The target is a nucleotide-binding domain-containing protein from Alphaproteobacteria.

Target sequence: MHQPTVLRSLHLQSPTWQNAEHVSRNVQVFAEYCSSQYSITRHRISSGEALPPRGGLWFDVRVNKFQTVPNDCYVRWRITNTGAVAMALNKGCGGFEKPIDAYRRWESLEYRGVHMAEAFIIRKADNRLVGFSDPFYVVIQ

Starting minibinder sequence: DELEDYFFMVQSLLDVDPDDPEAIREIEAQYGKAAVAAVRALIAKGRAAGKSKDEIENELMRKAMQ

The predicted pose of the binder on its target:
């Protein structure tokens, strides 16, 4: 119970951006399960859905429900891994990660526990945060 | 939810090679031939008009949300 709180506290230090004058919360994370990163077949999953410790997820992000992130912004992802195995392997805390394909990010499902993905949308012109998502919960069993 | 299903179908069709019949058949198995054919036609029209992937997606989703 204590590990997720401690990780969140440690994780929140030192983003490279400041807030813009208005920061939107109308930012939605979507995820699809794939047996491998390049699989053609993709299965949508809901936040909090239980998944096995194999294969992975493609995370994507939209604003205002289903609209694309404007091209004058960039995206950063924060993946927070919890559980005793992740902590023992020093994998429990993630920094801000770049997308891998357009705004999308791939993450392998490796460690049992409750994990989170968060998307941050930053305006390129002044490097200010203009939106961020609620956590998307990943439950690996 | 019908809008979420439509969103994922559109994403799948925008992400695959439109000339890859195996990929198209897999998407058809998931969403149905008629729905896939309709979206493919709209994507093809957008591409012929020189629209980007994002422009096509945003138009399709805006119409679906109306």
């Amino acid at each position: 119970m204590h590990q997720p709180t401690v990780l969140r506290s440690l994780h929140l230090q030192s983003p490279t951006w400041q807030n813009a004058e208005h920061v939107s919360r109308n930012v939605q994370v979507f995820a699809e399960y794939c047996s491998s990163q390049y699989s053609i077949t993709r299965h949508r999953i809901s936040s909090g859905e239980a998944l096995p410790p194999r294969g992975g997820l493609w995370f994507d992000v939209r604003v205002n429900k289903f609209q694309t992130v404007p091209n004058d912004c960039y995206v950063r992802w924060r993946i927070t891994n919890t559980g005793a195995v992740a902590m023992a392997l020093n994998k429990g805390c993630g920094g801000f990660e770049k997308p891998i394909d357009a705004y999308r990010r791939w993450e392998s499902l490796e460690y049992r526990g409750v994990h989170m993905a968060e998307a941050f949308i930053i305006r390129k012109a002044d490097n200010r945060l203009v939106g961020f998502s609620d956590p998307f919960y990943v439950v690996i069993q | 939810d019908e809008l979420e299903d439509y969103f994922f179908m559109v994403q799948s069709l925008l992400d695959v090679d439109p000339d890859d019949p195996e990929a198209i058949r897999e998407i058809e198995a998931q969403y149905g031939k008629a729905a896939v054919a309709a979206v493919r036609a709209l994507i093809a029209k957008g591409r012929a008009a020189g629209k980007s992937k994002d422009e096509i997606e945003n138009e399709l989703m805006r119409k679906a949300m109306q």

All structures and binding effects described here are computed predictions, not measurements.

## Variant 1: E57L

E57L, in the binder's fourth helix, is predicted to weaken binding. The glutamate forms a salt bridge with target R62, whereas leucine only rests against that arginine. Binder Q11 also switches its hydrogen bond from target R62 to D60, and binder N58 loses its packing against target T68. Depriving the arginine of polar partners probably contributes to the loss. The starting design remains the current lead.

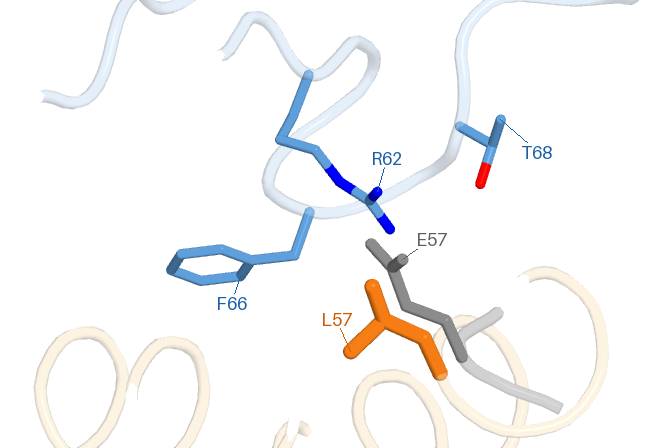
E57L with target R62, F66 and T68, showing the old side chain in gray, the new one in orange and target residues in blue. These views use one predicted model apiece and draw its polar contacts as dashes; a bond that most other predictions lack is treated as absent in the text.

## Variant 2: D15E

With D15E in the first helix, computed binding goes down. Both acids form a salt bridge with target R42, so the contacts alone do not explain the difference. The longer, more flexible glutamate may be costlier to hold in place. D15 stays.

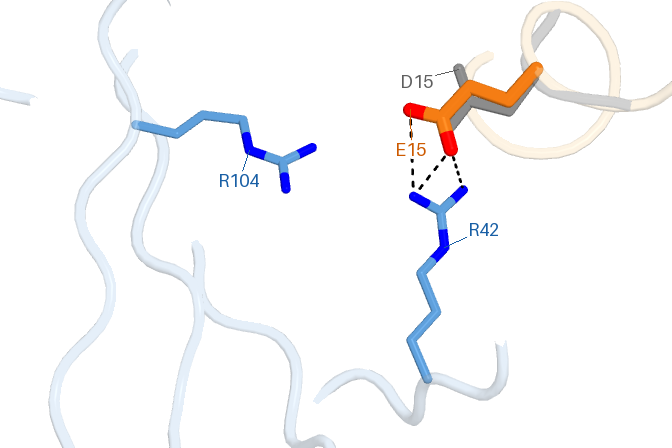
D15E with target R42 and R104, the old binder superimposed on the new pose.

## Variant 3: Q11N

Q11N, also in the first helix, gives a predicted gain. Asparagine keeps the hydrogen bond that glutamine makes to target R62, using a side chain one carbon shorter. A plausible reading is that the smaller amide reaches the same partner while giving up less freedom of movement. This variant becomes the current lead.

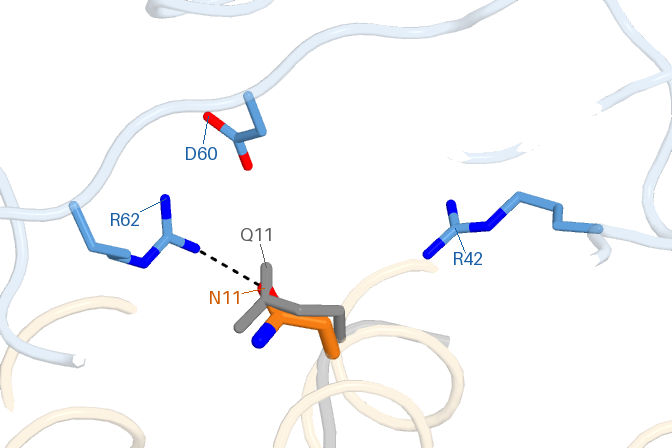
Q11N with target R42, D60 and R62.

## Variant 4: D54L

D54L makes a much poorer predicted binder. This fourth-helix position lies against T68, in a target loop, both before and after the mutation. Leucine is close to aspartate in shape but has no polar groups, which may suit the surroundings of the threonine badly. The mutation is dropped.

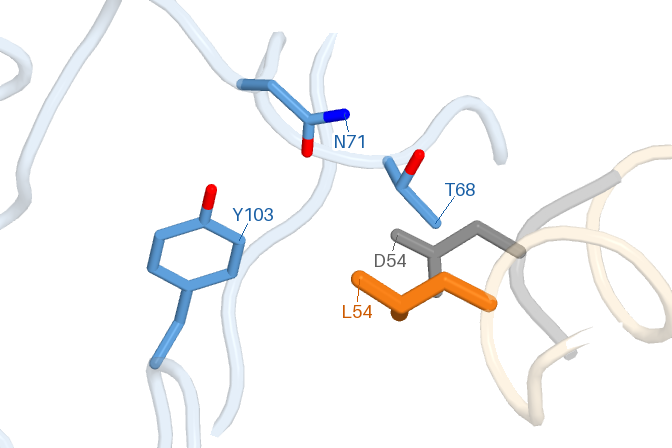
D54L with target T68, N71 and Y103.

## Variant 5: D54Q

D54Q ranks worse than the current lead. Glutamine is polar and still touches target T68, but it is longer than aspartate and uncharged. Polarity alone is evidently not enough here, though this variant cannot separate the effect of length from that of charge. D54 is retained.

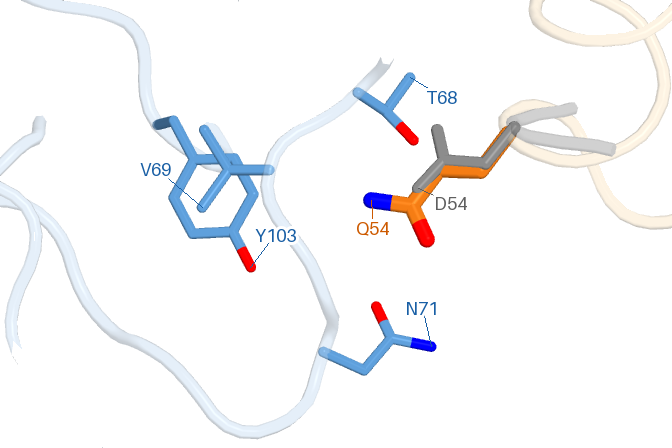
D54Q with target T68, V69, N71 and Y103.

## Variant 6: E4D

Computed binding falls sharply with E4D, near the start of the first helix. In the current lead, the glutamate lies against the ring of target F66. Aspartate instead sits against target R44 and forms a salt bridge with it. The shorter chain seems unable to cover the aromatic ring, and the charge pair does not make up for that. E4 stays.

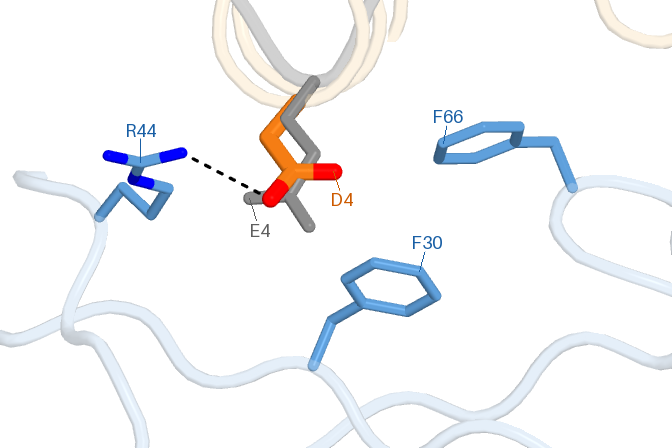
E4D with target F30, R44 and F66.

## Variant 7: E4I

E4I brings a large predicted loss. Isoleucine might seem a natural replacement for a residue touching target F66, but the modelled complex is too uncertain to assign it contacts. Together with E4D, this suggests that the position needs glutamate's combination of reach and a charged tip. The current lead is unchanged.

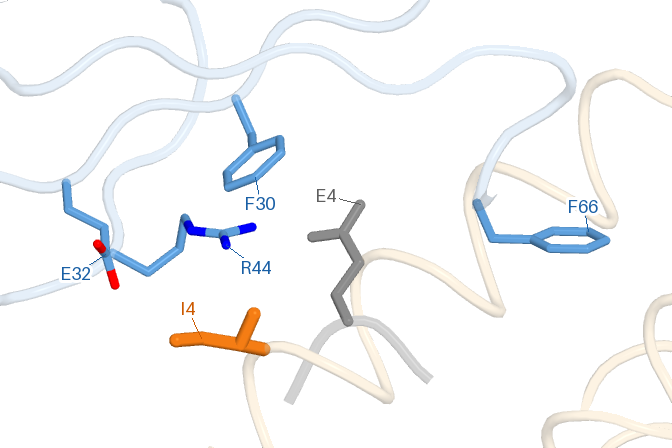
E4I with target F30, E32, R44 and F66.

## Variant 8: F7L

F7L, in the first helix, is predicted to weaken binding greatly. The phenylalanine nestles against target F30, R62 and F66, where a flat ring can complement both aromatic neighbors and an arginine. With leucine, the binder has no reliable placement, so the new contacts are unknown. The smaller, nonaromatic side chain probably cannot fill this site, and F7 is kept.

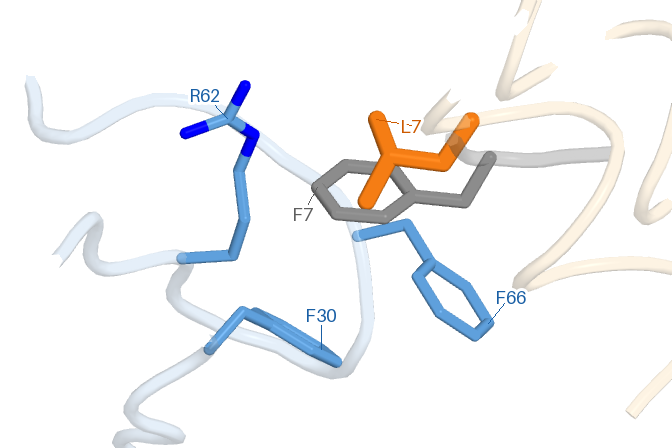
F7L with target F30, R62 and F66.

## Variant 9: D1Q

D1Q leaves computed binding essentially unchanged. Either residue at the binder's N-terminus only grazes target R44, so the charge at this position appears to matter little. The mutation is not carried forward.

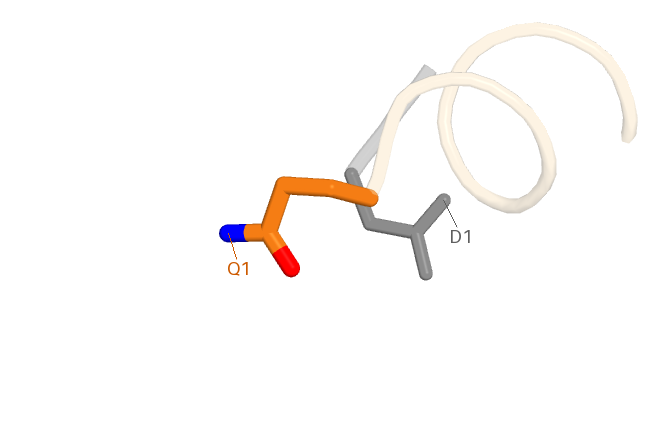
D1Q, with no target residue near enough to be drawn.

## Variant 10: A23L

The A23L variant ranks far worse. Alanine in the binder's second helix touches I40 in a target loop, and leucine does too. Although two hydrophobic side chains are a good chemical match, the result suggests that there is room for little more than a methyl group. A23 remains.

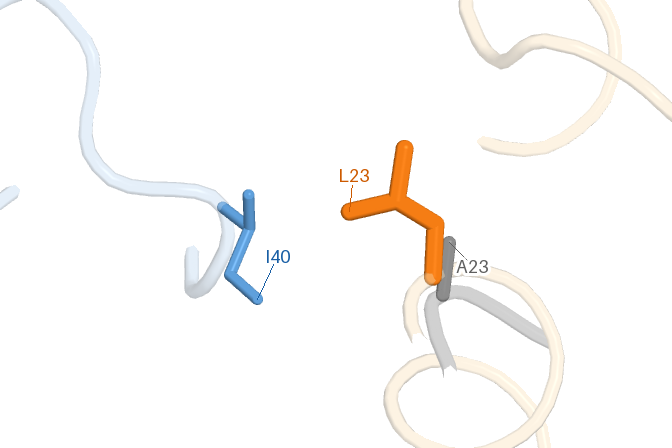
A23L with target I40.

## Variant 11: D54N

D54N ranks about level with the current lead. Asparagine preserves the contact with target T68 and nearly matches aspartate in size, but has no charge. Set beside the leucine and glutamine variants, this points to a preference for a short, polar side chain, charged or not. With no gain on offer, D54 stays.

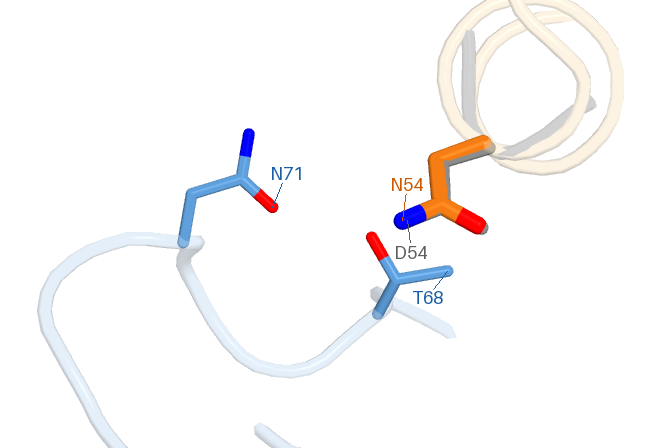
D54N with target T68 and N71.

## Variant 12: E57S

Computed binding goes up with E57S. The salt bridge to target R62 gives way to a hydrogen bond from the serine hydroxyl. Since leucine fared worse here, the arginine seems to favor a polar partner without requiring a negative one, and a compact side chain may fit more easily. The current lead now carries Q11N/E57S.

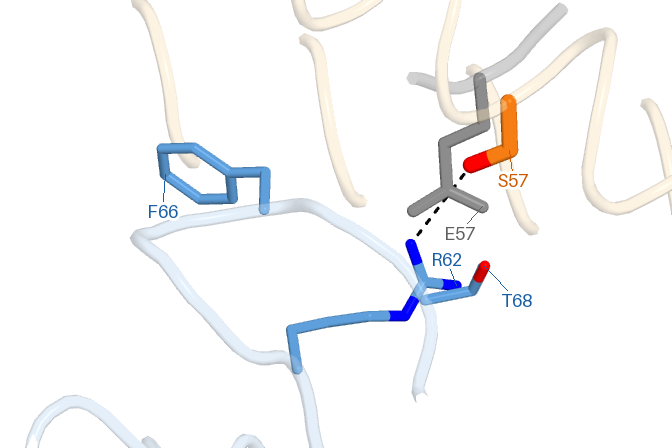
E57S with target R62, F66 and T68.

## Variant 13: S12I

S12I is a poorer predicted binder than the current lead. Serine in the first helix forms a hydrogen bond with target R42, while isoleucine can only lean against it. Binder E26 also loses its contact with target I40. The bulkier group probably both removes a useful polar interaction and disturbs the neighboring fit. S12 is retained.

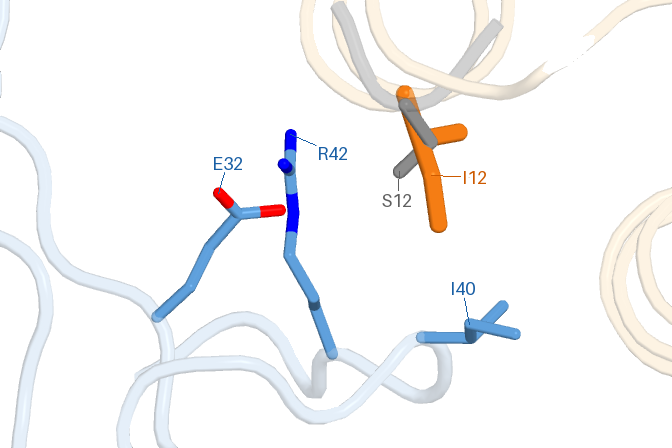
S12I with target E32, I40 and R42.

## Variant 14: D5R

D5R, in the first helix, is predicted to strengthen binding. Aspartate forms a salt bridge with target R44, whereas the new arginine makes no lasting contact with the target, so the contacts do not account for the gain. One possibility is that a positive charge stabilizes this very acidic stretch of the binder's helix. The current lead becomes D5R/Q11N/E57S.

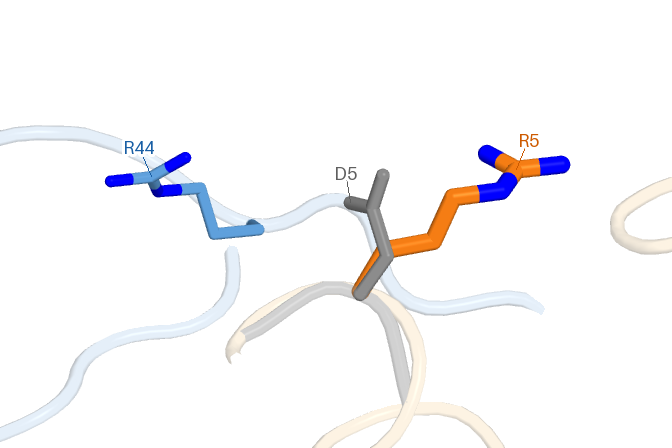
D5R with target R44.

## Variant 15: I27N

I27N causes a steep drop in computed binding. The isoleucine, in the second helix, rests against target I40, but asparagine keeps no consistent contact. Binder E22 comes to touch I40, while binder V16 loses it. The salt bridge from binder E4 to target R44 and the hydrogen bond from binder S12 to target R42 also disappear. These scattered changes suggest that the hydrophobic contact helps seat the whole binder. I27 stays.

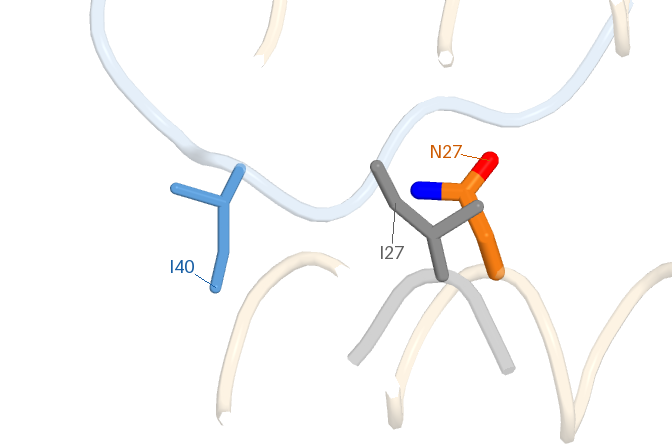
I27N with target I40.

## Variant 16: S12R

S12R ranks far below the current lead. In place of serine's hydrogen bond, an arginine presses against target R42, bringing like charges together. Binder D15 loses its salt bridge to R42, and binder E4 and V16 lose their contacts with target F66 and I40, respectively. Bulk may hurt here as it seemed to with isoleucine, with repulsion adding to the cost. The mutation is dropped.

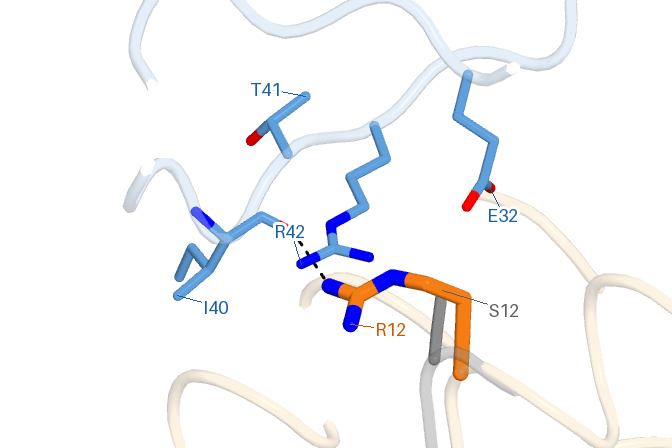
S12R with target E32, I40, T41 and R42.

## The resulting design

The best design overall is D5R/Q11N/E57S. It is a much better predicted binder than the starting design, and its interface is modelled with confidence.

Final sequence: DELERYFFMVNSLLDVDPDDPEAIREIEAQYGKAAVAAVRALIAKGRAAGKSKDEISNELMRKAMQ

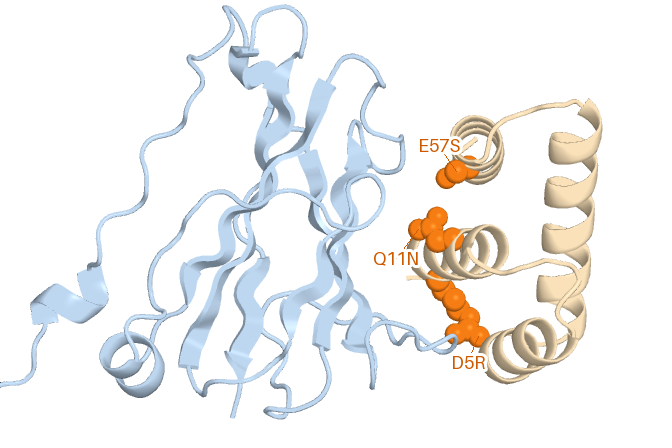
The final complex, with the target in pale blue, the binder in pale orange and side chains that differ from the start as orange spheres.

## What this target wants from a binder

At target F30 and F66, the predictions favor keeping the aromatic ring of binder F7 and the long acidic side chain of E4, which also pairs with target R44 in the final model. Binder L3, F8, M61 and M65 add packing in this area, though they were not varied. Around target I40, the predictions favor a close hydrophobic fit, with a small alanine at binder position 23 and isoleucine at 27.

The target's arginines appear to prefer compact polar partners: binder N11 and S57 for R62, and binder S12 and D15 for R42, with D15 also reaching target R104. Beside target T68, binder position 54 does best with aspartate or asparagine. Salt bridges are not always worth preserving, since computed binding rises when those at binder positions 5 and 57 are given up through D5R and E57S.

The predictions argue against shortening E4 or making it hydrophobic, replacing the ring of F7 with leucine, and making I27 polar. They also disfavor extra bulk at binder positions 12, 15, 23 and 54, hydrophobic side chains at 12, 54 and 57, and a positive charge pressed against target R42.